The target is ribonuclease Z from Gillisia, possibly a single domain of it, and the binder is a 122-residue nanobody. All structures and outcomes here are computed predictions, judged at the interface, and none is a measurement.

Target sequence: MKITRKEEFIVLKDNKNNLVDFAERITENYSDYRNDNVIVDLLNYENFDIKDALLFLEISNIHRAEKKSFVIVNSNISIDVIPDELIVVPSLLEAGDIIKMEDLERELGF

Starting nanobody: DVQLVESGGGSVQAGGSLRLSCAASGRTFDIELMAWFRQAPGKEREFVVAILTRSGYTSYADSVKGRFTISVDNAKDTVYLQMNSLKPEDTAVYYCAANLRDTPSSIENFYWGLGTQVTVSS

The predicted pose of the binder on its target:
């Protein structure tokens, strides 16, 4: 798993081409980024579908309950099939934008 | 550094409209979020609206939804606040704010204008 740290968030990317193991390692290592806004970069997965997205739903819900952002980046899935609780956007730029607004909204009490 | 200059404030009767402008200068390419806040006498500064300048995504305070509209002109590095159906409780100094890329969107990291007065009389 590759970790890239930015001022506003961290980016987690799988380098082993095993999505289930990647999702499990994110959960197992959660204490390391519990206080960070998280982007999960899945742009390398061309056959990403709802079953794959749901691997992240539980850890996403846990992280959002801790008042942090959790955003999946993939350009190959229709947003229409994704649960409202899970945020999937097609680019890292859009993920960064969402986190910026969510951080502001959290500071303001929304 | 970024400098922000508000304009367009003034006095109107209830039910009227005003359009505020905020012109940015300096490191304007780095601006990712612009916002309006307001402060009435004796009250804390309160959020009005924010816009992500690249995508156009907005977030409004409940008290102004449906009456206020924010927009951005990136060619002029200017954000606008169209205020319709104004009420006496909208009376405040209105402040423009900006937040830069690679900077947390916390109020402590915002650049602020000096403000423009809006007065709404009955």
């Amino acid at each position: 798993m590759k970790i890239t740290r930015k001022e506003e968030f961290i980016v987690l990317k799988d380098n082993k081409n095993n999505l289930v193991d990647f999702a499990e390692r994110i959960t197992e290592n959660y204490s390391d980024y519990r206080n960070d806004n998280v982007i999960v970069d899945l742009l390398n997965y061309e056959n990403f579908d709802i079953k794959d997205a749901l691997l992240f739903l539980e850890i996403s819900n846990i992280h959002r309950a801790e008042k942090k952002s959790f955003v999946i980046v993939n350009s190959n899935i229709s947003i229409d099939v994704i649960p409202d609780e899970l945020i999937v956007v097609p680019s890292l730029l859009e993920a960064g934008d969402i986190i910026k607004m969510e951080d502001l909204e959290r500071e303001l009490g929304f | 550094d970024v400098q922000l200059v508000e304009s367009g404030g003034g006095s109107v009767q209830a039910g009227g409209s005003l359009r505020l402008s905020c012109a940015a200068s300096g490191r304007t390419f780095d601006i990712e979020l612009m916002a309006w806040f307001r402060q009435a006498p004796g009250k804390e500064r309160e959020f009005v609206v924010a816009i992500l300048t690249r995508s156009g995504y907005t977030s409004y305070a409940d008290s102004v939804k449906g009456r206020f509209t924010i927009s951005v002109d990136n060619a002029k590095d200017t954000v606008y606040l169209q205020m319709n159906s104004l009420k006496p409780e909208d009376t405040a100094v209105y402040y423009c704010a900006a937040n830069l890329r690679d900077t947390p969107s916390s109020i402590e990291n915002f650049y602020w204008g000096l403000g423009t007065q809006v007065t709404v009389s009955s």

Numbering is sequential along each chain rather than by an antibody scheme. The nanobody sits mainly on a helical stretch of the target, from L93 to L108. Its CDR2 covers target L93, D97 and M101, while CDR1 and CDR3 close around target K100 and L104. Framework residues F37 and F47 rest on target L108.

Mutations are always in the nanobody. Each mutant is made from and compared with the reference, the best design so far.

## Mutant 1: positions 50, 103 and 104

A50→P changes a CDR2 residue lying against target M101. In CDR3, T103→N replaces a residue whose backbone hydrogen-bonds to target K100, and P104→D one that grazes target E7 and E8.

The mutant ranks far worse, with no reliable placement on the target. Moving prolines may distort both loops, and the aspartate may be repelled by the glutamates, but these effects cannot be separated.

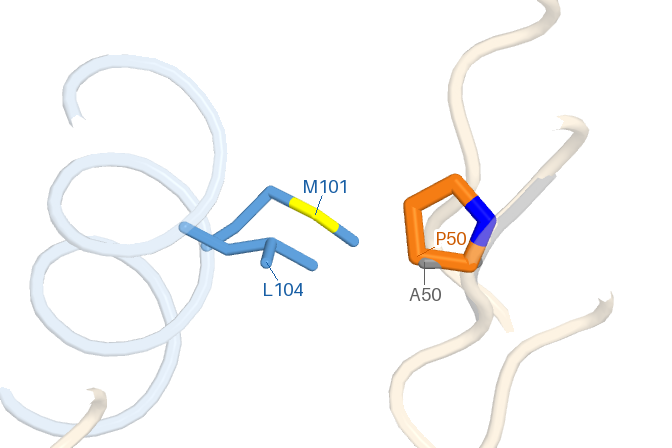
A50→P near target M101 and L104, with the mutant laid onto the earlier pose; old side chains are gray, new ones orange and target residues blue. Only one of the repeated predictions is pictured each time, with dashes for its possible hydrogen bonds; a bond that most other predictions lack is treated as absent in the text.

## Mutant 2: positions 103 and 105

T103→L and S105→Y both alter CDR3. T103 has its backbone bond to target K100, and S105 hydrogen-bonds to the backbone of target K100 and L104.

The pair ranks worse. L103 makes no lasting contact, and Y105 leans on target K100 without the serine's bonds. Nanobody L33 and L52 also lose that lysine, which suggests the bulkier residues disturb the fit around it.

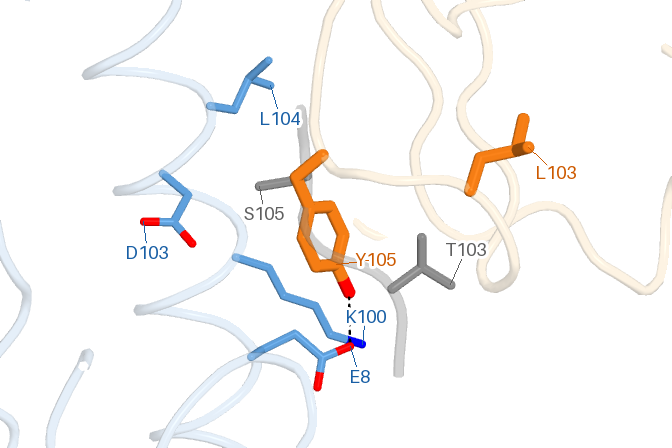
S105→Y and T103→L with target E8, K100, D103 and L104.

## Mutant 3: positions 33 and 103

L33→I changes a CDR1 residue touching target K100, M101 and L104, and T103→I again varies the residue bonded to target K100.

The ranking is about level. I33 gives up target M101, while I103 keeps the backbone bond that leucine lost. Isoleucine branches at the beta carbon, as threonine does, and may hold the loop in a similar shape.

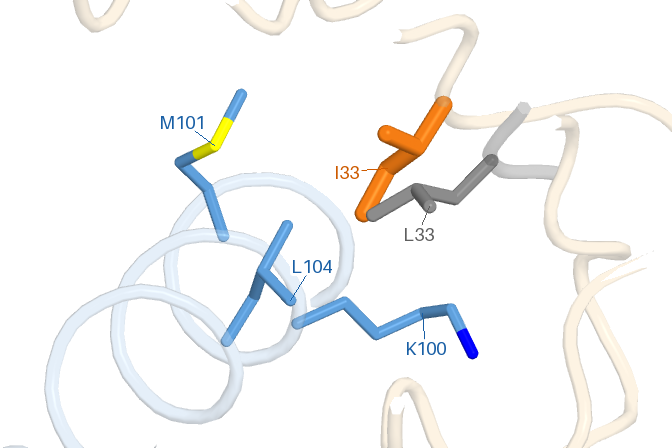
L33→I beside target K100, M101 and L104.

## Mutant 4: positions 105 and 106

S105→A and S106→R replace two CDR3 serines, the first hydrogen-bonded to the target backbone at K100 and L104, the second to target E107.

This mutant ranks better and becomes the reference. A105 nestles against target D103 and L104, and R106 lies along target E107, though close to the positive charge of target K68. Packing seems able to stand in for the serines' bonds, but neither mutation can be credited alone.

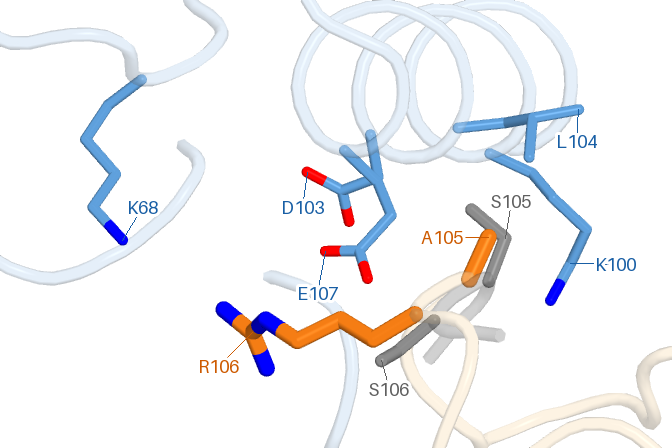
S105→A and S106→R with target K68, K100, D103, L104 and E107.

## Mutant 5: positions 52 and 55

In CDR2, L52→M changes a residue resting on target D97, K100 and M101, and S55→T one that only brushes target D97.

The ranking hardly moves. M52 keeps the leucine's partners, and T55 packs against target L93 and D97 and hydrogen-bonds to the aspartate. Nanobody I107 loses its backbone bond to target E107, which may offset the gain.

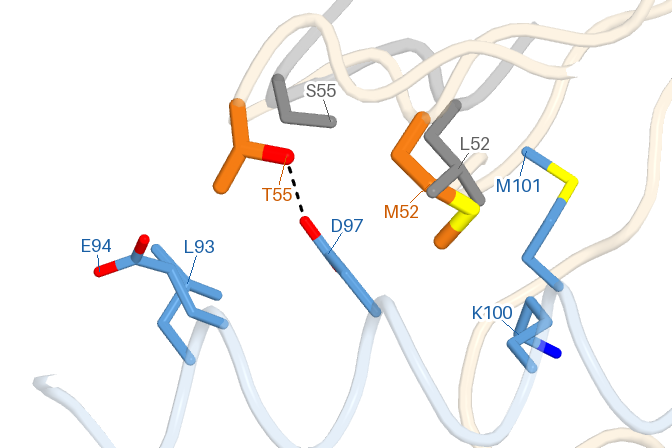
L52→M and S55→T with target L93, E94, D97, K100 and M101.

## Mutant 6: positions 33, 54 and 106

L33→F enlarges the residue on target K100, M101 and L104. R54→D replaces an arginine that in this reference forms a salt bridge with target D97, and R106→D the one along target E107.

The result ranks far worse. F33 keeps only target L104, D54 loses steady contact, and D106 faces the like charge of target E107. Nanobody N99 and L100 lose their bonds to target K100. Both crowding and added negative charge on an acidic surface are plausible causes.

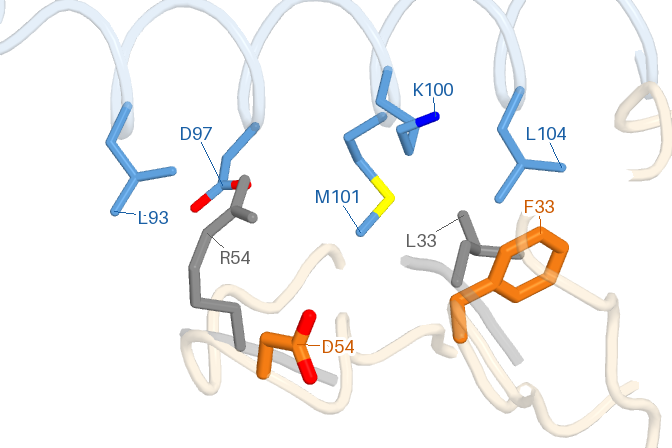
L33→F and R54→D with target L93, D97, K100, M101 and L104.

## Mutant 7: positions 57, 59 and 103

Y57→A and S59→A trim two CDR2 residues that cover target M101, with S59 also hydrogen-bonded to target E105. T103→D changes the CDR3 residue bonded to target K100.

No dependable complex is predicted, and the mutant ranks far worse. Uncovering the methionine is a likely cost, though the aspartate may also upset CDR3.

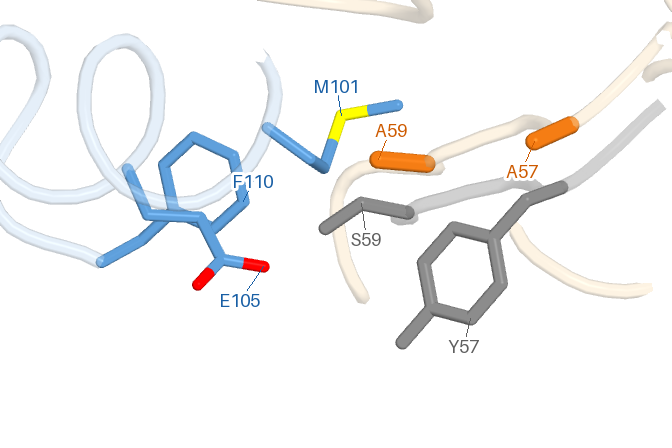
S59→A and Y57→A near target M101, E105 and F110.

## Mutant 8: positions 99 and 106

N99→T alters a CDR3 hydrogen-bond partner of target K100, and R106→L the residue lying on target E107.

Together they rank far worse. L106 still packs against the glutamate, but T99 scarcely reaches the lysine. The lost bond is the more evident explanation, as threonine holds its polar group closer to the backbone than asparagine does.

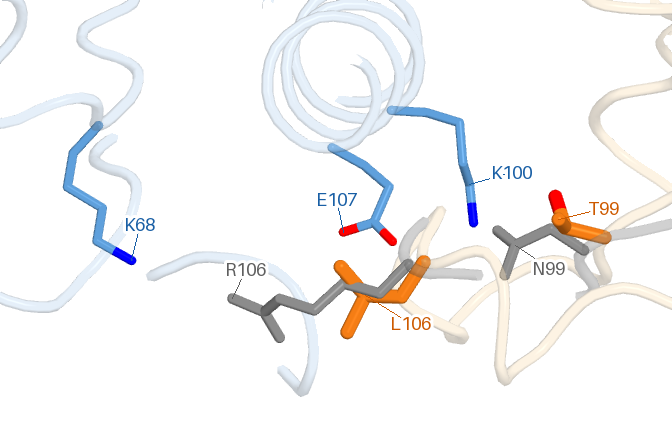
R106→L and N99→T with target K68, K100 and E107.

## Mutant 9: positions 52, 59 and 106

L52→V shortens the residue on target D97, K100 and M101. S59→T adds a methyl beside target M101 and E105, and R106→F puts a ring where arginine meets target E107.

There is little change in rank. V52 retains only target D97, T59 preserves the serine's packing and hydrogen bond, and F106 spreads over target D103 and E107. Gains may balance losses, and position 106 apparently need not be positive.

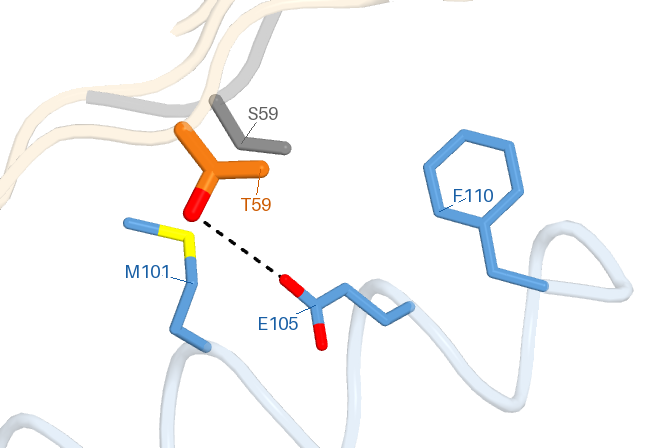
S59→T beside target M101, E105 and F110.

## Mutant 10: positions 52 and 101

L52→N makes the contact with target D97, K100 and M101 polar. R101→K changes a CDR3 residue in faint contact with target E8 and K100.

This design ranks far worse. N52 only skims target D97 and M101, K101 has no stable partner, and nanobody D102 loses a backbone bond to target E8. An amide is probably a poor substitute for a hydrophobic group next to the target's methionine.

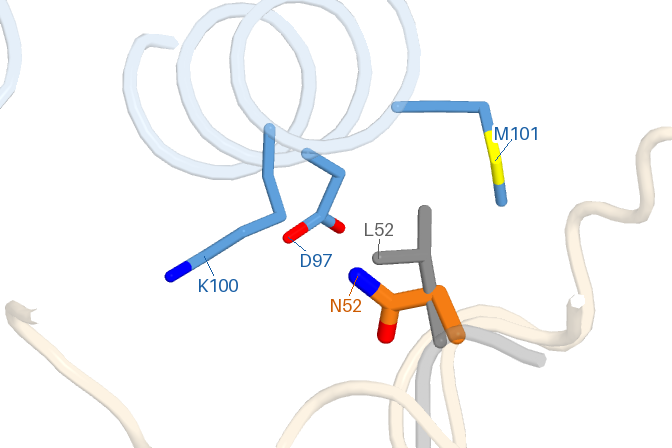
L52→N near target D97, K100 and M101.

## Mutant 11: positions 55 and 102

S55→T returns at the edge of target D97, now with D102→K in CDR3. The backbone of D102 hydrogen-bonds to target E8, although both side chains are negative.

The combination ranks worse. T55 makes the same contacts as in mutant 5, while K102 loses the bond and hardly meets target E7 or E8. The aspartate may matter more for loop shape than its charge would suggest.

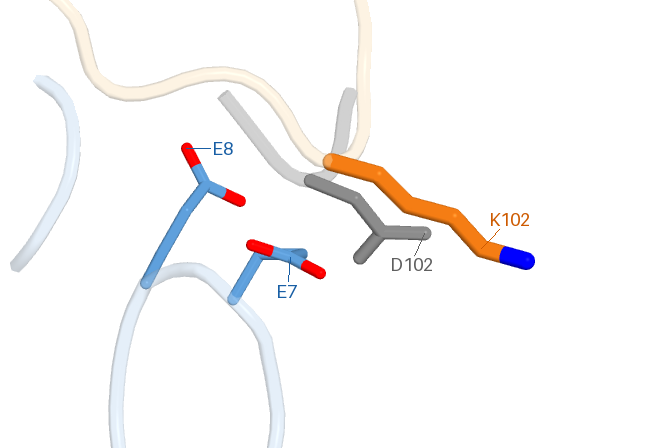
D102→K near target E7 and E8.

## Mutant 12: positions 50 and 102

A50→S adds a hydroxyl against target M101, and D102→V replaces the aspartate bonded to target E8.

The mutant ranks far worse and settles into no trustworthy pose. A polar group against methionine or a reshaped CDR3 could be responsible, but there are no contacts to decide between them.

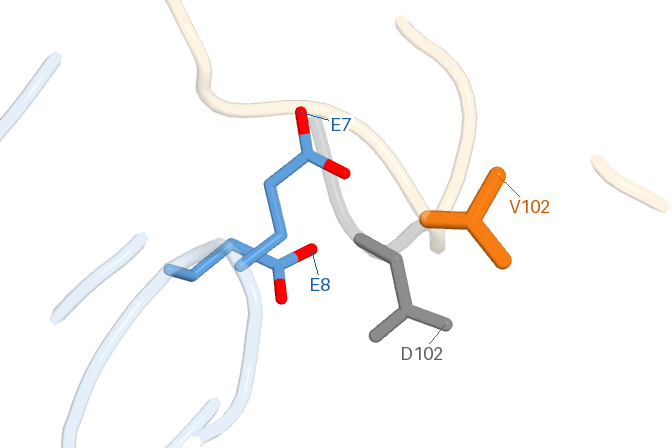
D102→V near target E7 and E8.

## Mutant 13: positions 32, 55 and 105

E32→D shortens the CDR1 residue that forms a salt bridge with target K100. It comes with S55→T, beside target D97, and A105→P, against target D103 and L104.

The three rank better and are carried forward as the reference. D32 keeps the bridge, although it now also lies near the negative target D97. T55 again engages target L93 and D97, and P105 adds packing on target K100. Proline may also stiffen CDR3, though its share of the gain is unknown.

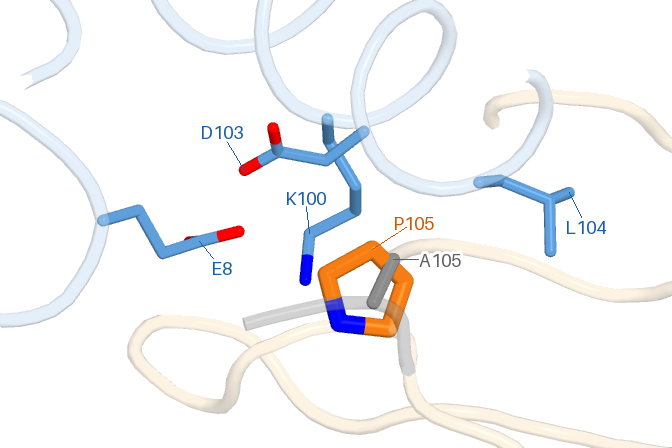
A105→P with target E8, K100, D103 and L104.

## Mutant 14: positions 54 and 108

R54→N replaces the arginine that packs on target L93 and pairs with target D97. E108→Y removes a CDR3 negative charge near target E107.

The mutant ranks worse. N54 keeps the packing without the salt bridge, and Y108 finds no consistent partner. As in mutant 6, losing the bridge probably costs something.

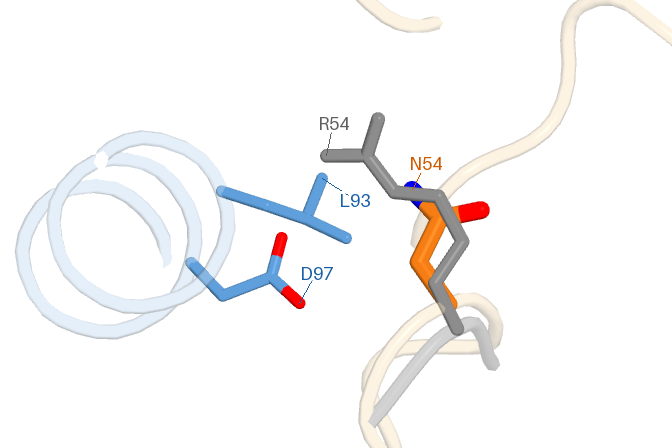
R54→N beside target L93 and D97.

## Mutant 15: positions 105 and 106

P105→S and R106→S restore the original serines, replacing a proline on target K100, D103 and L104 and an arginine on target E107.

The two designs rank about alike. S105 hydrogen-bonds to the backbone of target K100, and S106 to target E107. In this background, polar bonds seem to serve about as well as packing; the contacts do not explain why the serines trailed in mutant 4.

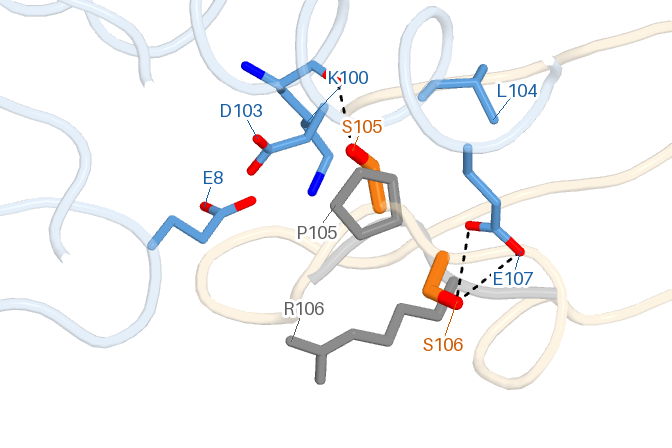
P105→S and R106→S with target E8, K100, D103, L104 and E107.

## Mutant 16: positions 52 and 107

L52→N again changes the residue on target D97, K100 and M101. I107→Y enlarges a CDR3 residue now only lightly touching target E107 and L108.

It ranks far worse, and the nanobody shifts on the target. N52 ends up at target L108, Y107 holds no contact, and nanobody A50 and F37 lose target M101 and L108 respectively. This fits a need for hydrophobic character at 52, though the tyrosine may contribute.

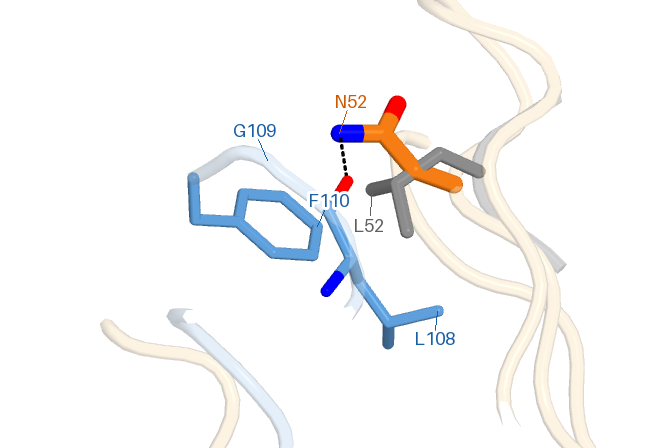
L52→N near target L108, G109 and F110, with the old nanobody laid onto the new pose.

## Mutant 17: positions 33 and 102

L33→P changes the leucine now resting on target K100 and L104, and D102→E lengthens the aspartate bonded to target E8.

This pair ranks far worse. P33 loses target L104, E102 loses the bond, and nanobody D32 no longer forms its salt bridge with target K100. Proline may bend CDR1 out of place, and keeping the charge at 102 does not preserve its contact.

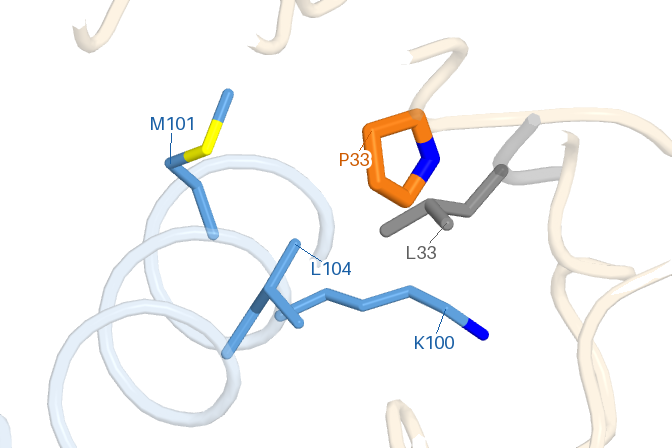
L33→P beside target K100, M101 and L104.

## Mutant 18: positions 52 and 103

L52→M is tried again on target D97, K100 and M101, with T103→V at the backbone bond to target K100.

The mutant ranks better and takes over as the reference. Both positions keep their contacts, and nanobody N99 now packs against the lysine as well as bonding to it. Valine preserves threonine's branched shape and methionine is flexible, so a closer fit is plausible, but the contacts explain little of the gain.

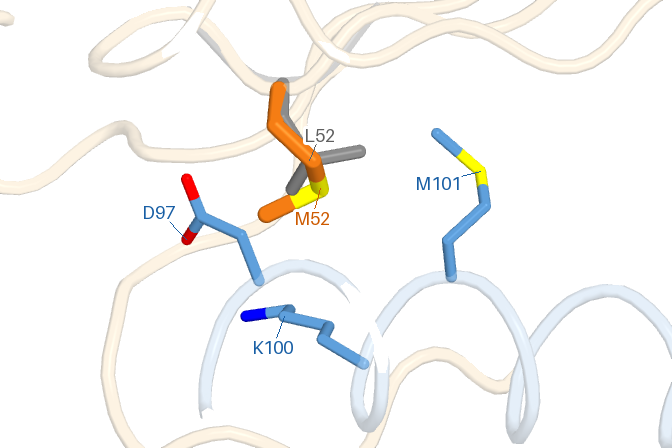
L52→M with target D97, K100 and M101.

## Mutant 19: positions 52, 55 and 105

M52→L, T55→S and P105→A each restore an earlier residue. M52 lies on target D97, K100 and M101. T55 touches target L93 and E94 and bonds to D97, while P105 covers target K100, D103 and L104.

The reversions rank far worse. L52 keeps the same partners, but S55 retains only its hydrogen bond and A105 only target L104. Nanobody Y57 and N99 lose packing too. Several small contacts seem to add up, although mutant 4 did well with these same three residues, so context probably matters.

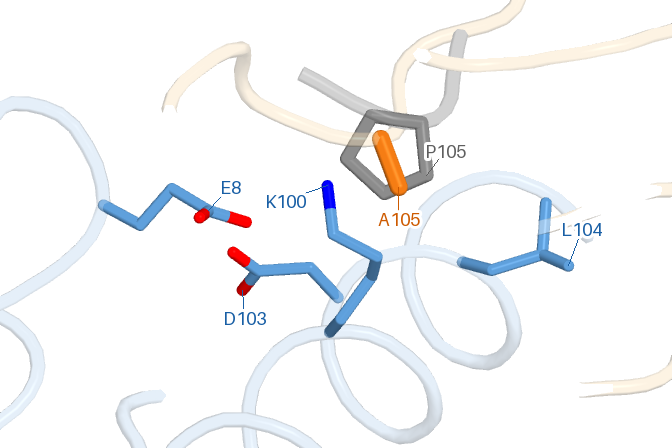
P105→A with target E8, K100, D103 and L104.

## The resulting design

Mutant 18 is the best overall and ranks far better than the start, with a confidently predicted interface. It carries E32→D, L52→M, S55→T, T103→V, S105→P and S106→R.

Final nanobody: DVQLVESGGGSVQAGGSLRLSCAASGRTFDIDLMAWFRQAPGKEREFVVAIMTRTGYTSYADSVKGRFTISVDNAKDTVYLQMNSLKPEDTAVYYCAANLRDVPPRIENFYWGLGTQVTVSS

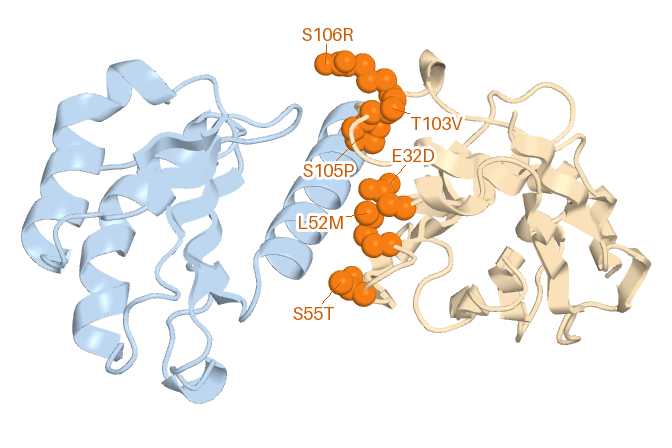
The whole final complex, with the target pale blue, the nanobody pale orange and side chains that differ from the start as orange spheres.

## What this target wants

The predictions favor a binder that surrounds target K100, with an acidic residue at 32, asparagine at 99 and backbone bonds from 100 and 103. Beta-branched residues (threonine, isoleucine or valine) keep the bond at 103.

Around target M101 and L104, they favor leucine or isoleucine at 33, alanine at 50, a hydrophobic residue such as methionine at 52, and tyrosine at 57. A small hydroxyl at 59 reaches target E105. Arginine at 54 and threonine at 55 suit target L93 and D97. Proline with arginine at 105 and 106 fits well, although two serines rank similarly. Nanobody F37, F47 and F110 cover the hydrophobic end of the site and are never varied.

Designs rank worse when they carry asparagine at 52, proline at 33 or 50, a ring such as phenylalanine at 33 or tyrosine at 105, or any tested replacement for R54 or D102. Added aspartates facing the target's acidic residues also look best avoided. Every mutant combines mutations, so these single-position preferences remain inferences.